# Shaping a helical minibinder for an F420-dependent oxidoreductase

The target was a PPOX class F420-dependent oxidoreductase from Mycobacteriaceae, possibly a single domain of the full protein.

Target sequence: MTATFADVAKSEYILLTTFTKDGRPKPTAIWAAPADDGLIAITQEQSWKVKRLRNTSRVTIAPCDRAGKPKGDAVEATARILDKSANGATYDALGKRYGLLGKTFNFFSKLRGGMEKNVSIEIKPVN

The site combined a largely hydrophobic helical face (Leu100, Leu101, Thr104, Phe105, Phe107, Phe108) with strands carrying Thr28 to Ile30 and Ile42 to Gln44. Loops supplied Tyr13, Trp31 and Arg66, while Lys49, Lys103, Arg112 and Lys117 added positive charge.

Starting binder, 86 residues: MDFEEELKEMLGMDDEELQELAKEVLEELRKIIPENGEGNNTESGLKKAMKEYAEAMYTAFKQTDLDMYKEFLNFLEGVEELYKKQ

The binder met this site mainly through helices 2, 3 and 4. In each round, a script made substitutions in the parent sequence, meaning the best design so far. All structures and binding effects described here came from prediction, not measurement.

## The rim and helix 3

Round 1 tried E17D+D65E, which scored below the parent sequence. In binder helix 2, Asp17 rested against the target's Phe107, which Glu17 had only grazed. The longer Glu65, in a loop, reached the target's Gln44 and formed a salt bridge with its Lys117. However, binder Ala56 lost its backbone hydrogen bond to the target's Tyr13, so the gains came with a loss elsewhere.

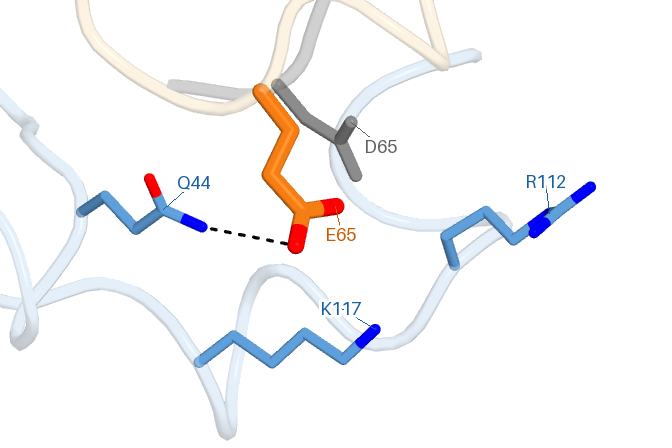
D65E beside Gln44, Arg112 and Lys117, with the old side chain in gray, the new one in orange and target residues in blue. The close-ups each come from a single predicted structure, whose polar contacts are dashed; the text follows the consensus of the predictions, so the two can differ.

With L21R+M57F in round 2, predicted affinity decreased. Binder Leu21 had covered the target's Thr104 and Phe107, but arginine kept only Phe107. In helix 3, phenylalanine retained Met57's contacts with the target's Leu101, Thr104 and Phe105 but missed Trp31. A charged group and a rigid ring may have followed this surface less well than aliphatic chains.

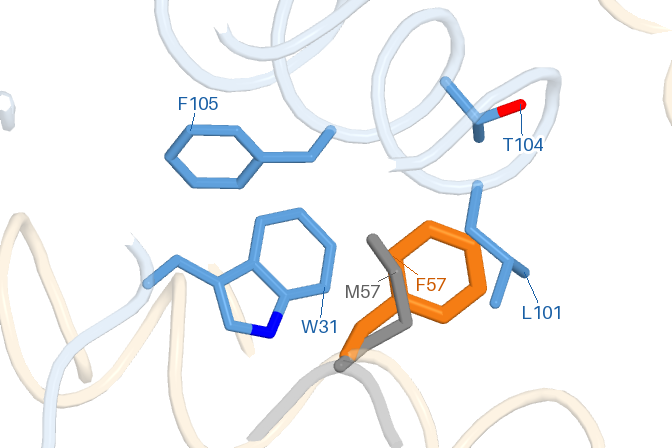
M57F with the target's Trp31, Leu101, Thr104 and Phe105.

Round 3, L18F+Q63E, was predicted to be harmful. Phenylalanine at binder position 18 gave up leucine's contact with the target's Phe107. Glu63 gained a salt bridge to the target's Lys49 and a hydrogen bond to Thr28, but lost glutamine's bond to the Ile42 backbone. Unlike an amide, a carboxylate cannot donate a hydrogen bond.

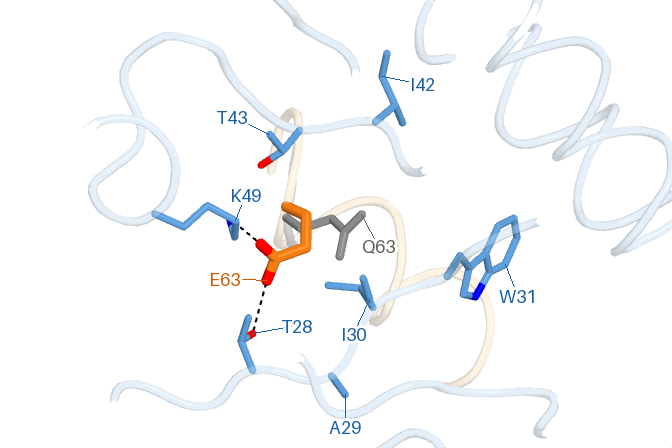
Q63E among target residues including Thr28, Ile30, Ile42 and Lys49.

The modelled interface deteriorated under M57L+A60W in round 4. Binder Leu57 lacked methionine's contacts with the target's Trp31 and Phe105. Trp60 touched both, as alanine had, and extended to the target's Leu94, Tyr98 and Gly102. Its bulk may have displaced its neighbours, since binder Gln63 lost its hydrogen bond to the target's Ile42.

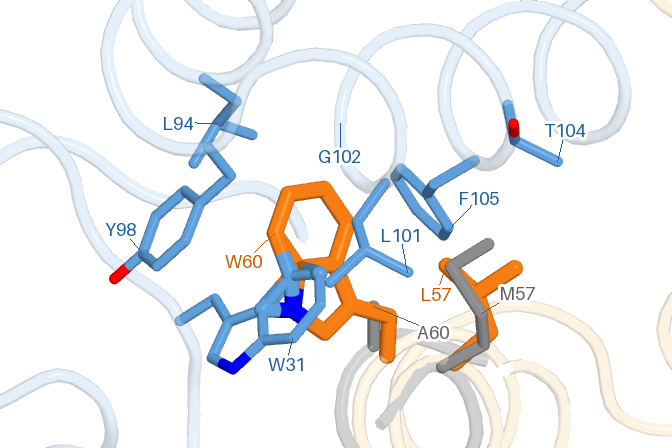
M57L+A60W near the target's Trp31, Tyr98, Leu101 and Phe105.

## Helix 4 and contacts across the site

In round 5, F61L+E71D was predicted to be damaging. Binder Phe61 had spanned the target's Phe105 and Phe108, whereas leucine reached only Phe105. In helix 4, Asp71 preserved glutamate's salt bridge to the target's Arg112 and added contact with Phe108. The missing aromatic ring was a plausible cause.

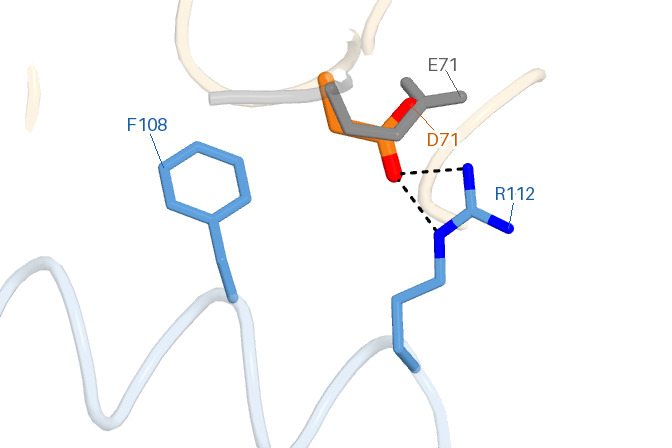
E71D beside the target's Phe108 and Arg112.

E55L+F75L, in round 6, scored far below the parent sequence, and the complex could not be modelled reliably. Binder Glu55 had formed a salt bridge with the target's Arg66, and Phe75 had leaned on the target's Phe108. Leucine offered neither the charge nor the ring, and either loss could have mattered.

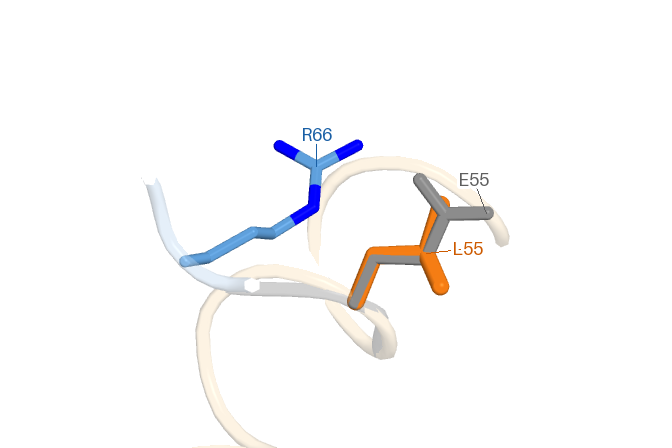
E55L with the target's Arg66.

Round 7 brought E28I+F75G, and predicted affinity decreased sharply. Binder Glu28, in helix 2, had touched the target's Leu100. The variant's placement was too uncertain to read new contacts, but glycine removed the ring facing the target's Phe108 and generally destabilizes helices.

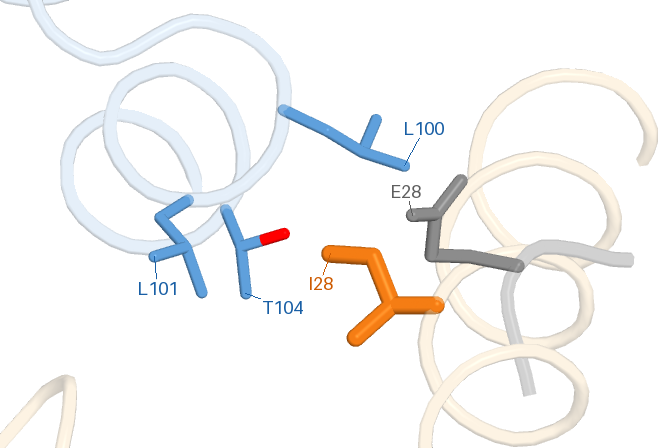
E28I near the target's Leu100, Leu101 and Thr104.

For round 8, L18F+Q63S scored below the parent sequence. Binder Phe18 again found no lasting partner. Ser63 made a backbone hydrogen bond to the target's Lys49, but abandoned glutamine's network with Ile30, Ile42, Thr43 and Gln44. Serine may have been too short, although L18F could have explained both this result and round 3.

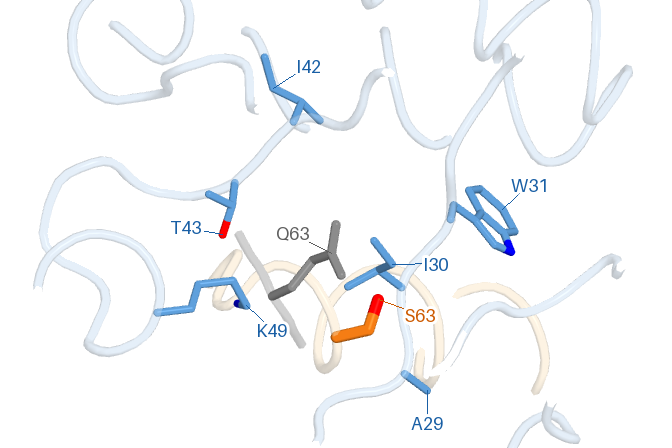
Q63S near the target's Ile30, Ile42, Thr43 and Lys49.

The F72W+F75H pair of round 9 was predicted to be severely damaging, leaving no trustworthy binding arrangement. Binder Phe72 had lain against the target's Thr104 and Phe108, with Phe75 sharing the latter. Both replacements were aromatic, so size or polarity probably mattered too: tryptophan is bulkier and histidine more polar.

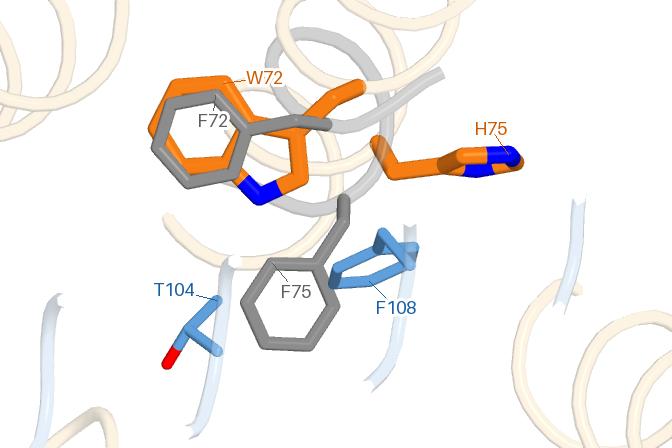
F72W+F75H facing the target's Thr104 and Phe108.

## Along helix 3

Round 10 combined T59P+E71D, and the modelled interface improved. Binder Thr59 had touched the target's Tyr13, Ala29, Ile30 and Trp31 and hydrogen-bonded to the Arg66 backbone. Proline simply nestled against Tyr13 and Arg66, while binder Asp71 again engaged the target's Arg112 and Phe108. Proline usually strains a helix, and these contacts did not clearly explain the gain. Both substitutions entered the parent sequence.

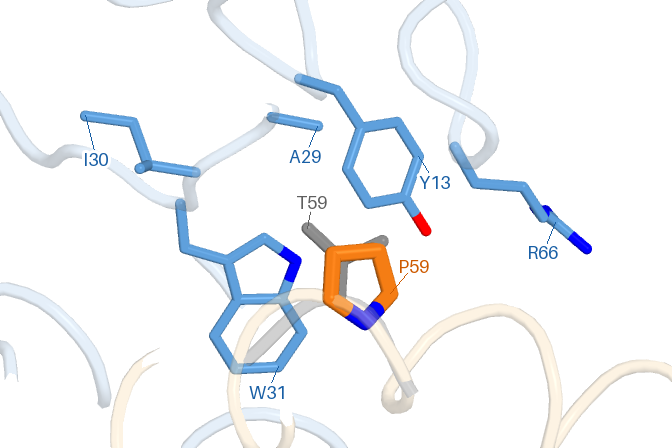
T59P among the target's Tyr13, Ala29, Ile30, Trp31 and Arg66.

L21F+T64K was predicted to be harmful in round 11. Binder Phe21 added the target's Lys103 to leucine's partners. Lys64, however, kept only a backbone hydrogen bond to the target's Gln44, losing threonine's fit among Ile42, Thr43, Phe105 and Asn118. That recess appeared poorly suited to a long, charged chain.

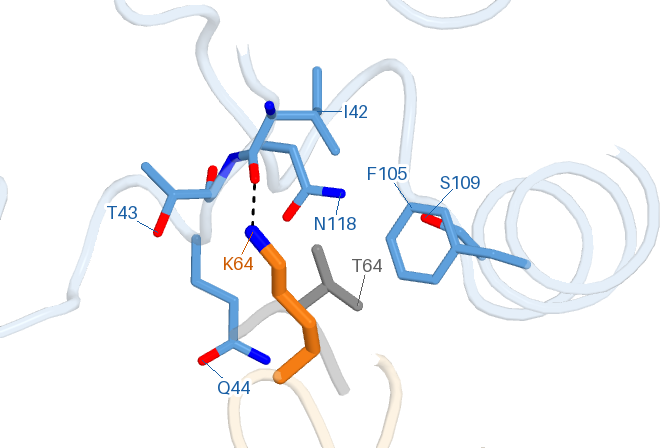
T64K with target residues including Ile42, Thr43, Phe105 and Asn118.

After M57E+F61M in round 12, the modelled interface deteriorated greatly, and the binder's position became uncertain. Binder Met57 and Phe61 had together covered the target's Leu101, Thr104, Phe105 and Phe108. Burying a carboxylate there would probably have been costly, especially with the neighbouring ring gone.

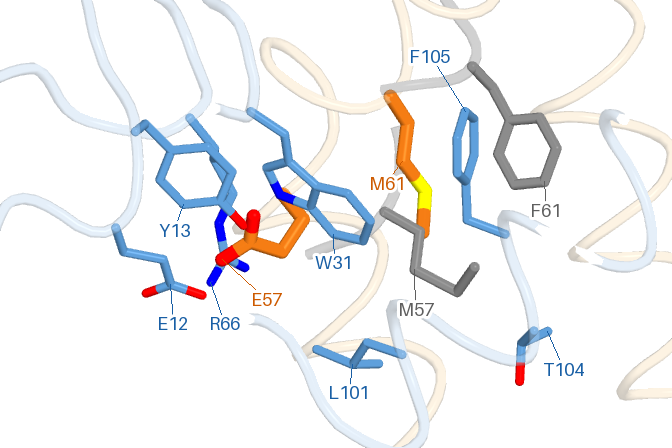
M57E+F61M, laid onto the earlier design's pose, near the target's Trp31, Leu101, Thr104 and Phe105.

Round 13, E17D+E52K, lowered predicted affinity. Binder Glu17 now lay against the target's Phe107, and aspartate only brushed it. Lys52 lost glutamate's salt bridge to the target's Arg66 and found no stable replacement, consistent with repulsion between like charges.

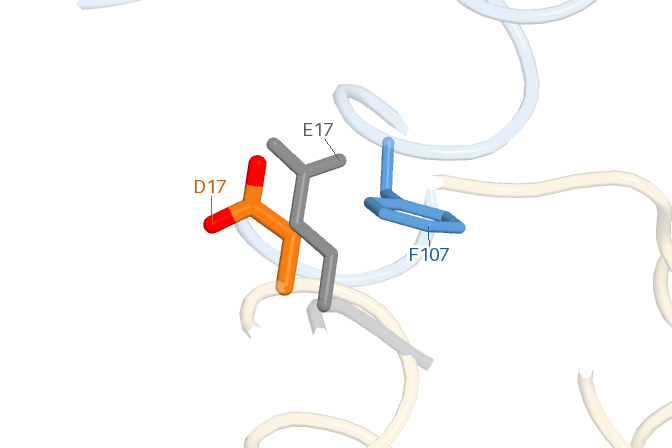
E17D beside the target's Phe107.

In round 14, Y53M+F61R scored far below the parent sequence, with no dependable model of the complex. Binder Tyr53 had touched the target's Leu101 and hydrogen-bonded to Thr104 through a hydroxyl that methionine lacks. Arginine put a charge where binder Phe61 had met the target's Phe105 and Phe108, probably a poor exchange.

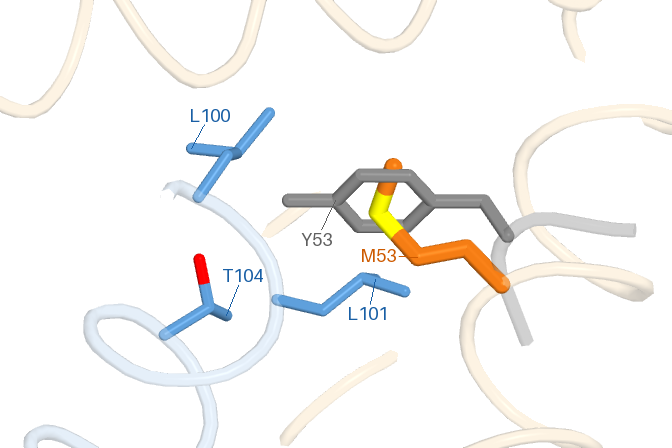
Y53M near the target's Leu100, Leu101 and Thr104.

## Around the target's phenylalanines and strands

L18M+E55D, in round 15, was predicted to be advantageous and was carried forward. Binder Met18 touched the target's Phe107 just as leucine had, and Asp55, like the glutamate before it, only skimmed the target's Arg66. Methionine's flexibility may have helped, but the contacts revealed no clear cause.

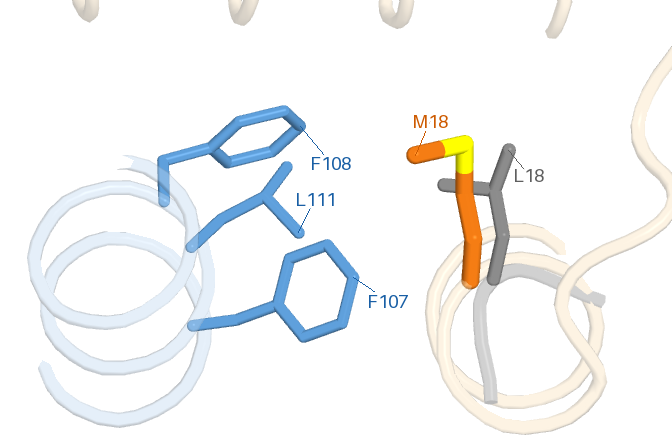
L18M with the target's Phe107, Phe108 and Leu111.

Round 16 introduced E17Q+A60R, and predicted affinity decreased. Binder Gln17 stayed on the target's Phe107, and Arg60 kept alanine's partners, the target's Trp31 and Phe105. Yet binder Ala56 and Pro59 lost the target's Tyr13, and binder Glu52 lost its bridge to the target's Arg66. As with tryptophan, a large residue at position 60 may have nudged helix 3 aside.

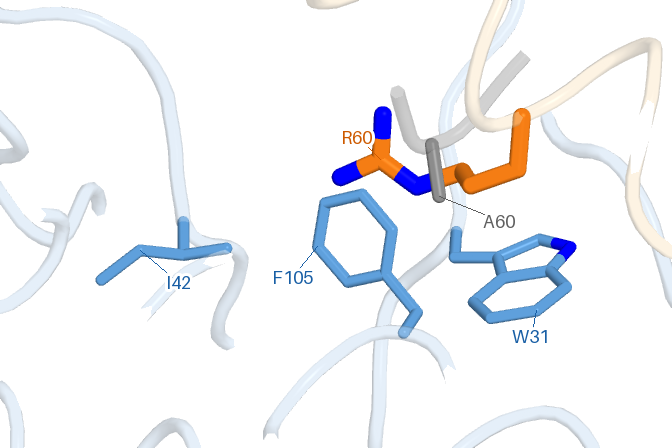
A60R among the target's Trp31, Ile42 and Phe105.

With T64V+M68A, round 17 scored above the parent sequence and replaced it. Binder Val64 retained threonine's contacts with the target's Ile42, Thr43, Phe105 and Asn118, offering a similar shape without a hydroxyl to bury. In helix 4, Ala68 shed methionine's contacts with the target's Phe108 and Ser109 but kept Arg112, which binder Asp67 now also touched. Binder Gln63 gained a hydrogen bond to the target's Ala29 backbone. Either substitution could have produced the benefit.

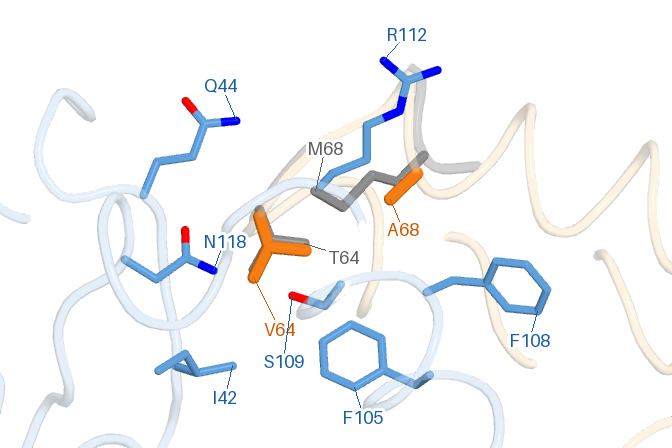
T64V+M68A near the target's Ile42, Phe105, Phe108, Arg112 and Asn118.

In round 18, R30K+Q63N was predicted to be harmless, scoring about level with the parent sequence, which was retained. Neither arginine nor lysine at binder position 30 engaged the target consistently. Asn63 lost glutamine's contacts with the target's Thr28 and Ile30 but kept hydrogen bonds to Ala29, Thr43, Gln44 and Lys49, suggesting that a shorter amide sufficed.

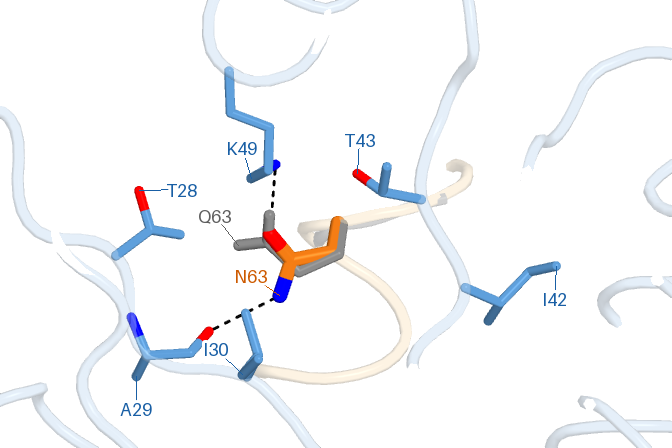
Q63N with target residues including Thr28, Ala29, Ile30, Thr43 and Lys49.

## The whole interface

The best design came from round 17 and carried L18M+E55D+T59P+T64V+M68A+E71D. It scored far above the starting binder, and its interface was predicted with confidence.

Final sequence: MDFEEELKEMLGMDDEEMQELAKEVLEELRKIIPENGEGNNTESGLKKAMKEYADAMYPAFKQVDLDAYKDFLNFLEGVEELYKKQ

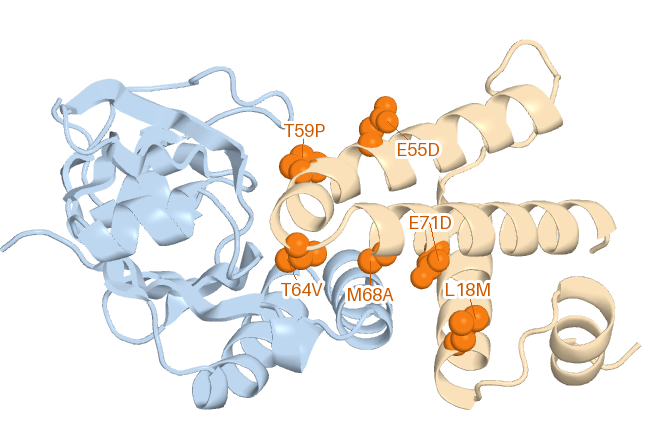
The final complex, with the target in pale blue, the binder in pale orange and side chains that differ from the start as orange spheres.

Because substitutions came in pairs, preferences at single positions remained inferences. The predictions favored a hydrophobic centre over the target's helical face: binder Tyr53 and Met57 on Leu101, and binder Phe61, Phe72 and Phe75 around Phe108. Every variant that replaced Phe75 fared far worse. Aliphatic side chains at binder positions 18 and 21 suited the target's Phe107.

Helix 3 did best with a small alanine at 60, a compact valine at 64 and an amide at 63 to hydrogen-bond with the target's strands, alongside proline at 59. At the rim, the predictions favored acidic binder residues, with Glu52 and Asp55 near the target's Arg66 and Asp71 near its Arg112.

The changes to avoid, according to these predictions, were charges in the hydrophobic centre, bulk at positions 60 and 64, phenylalanine at 18, a positive charge facing the target's Arg66, and loss of the binder's interface phenylalanines.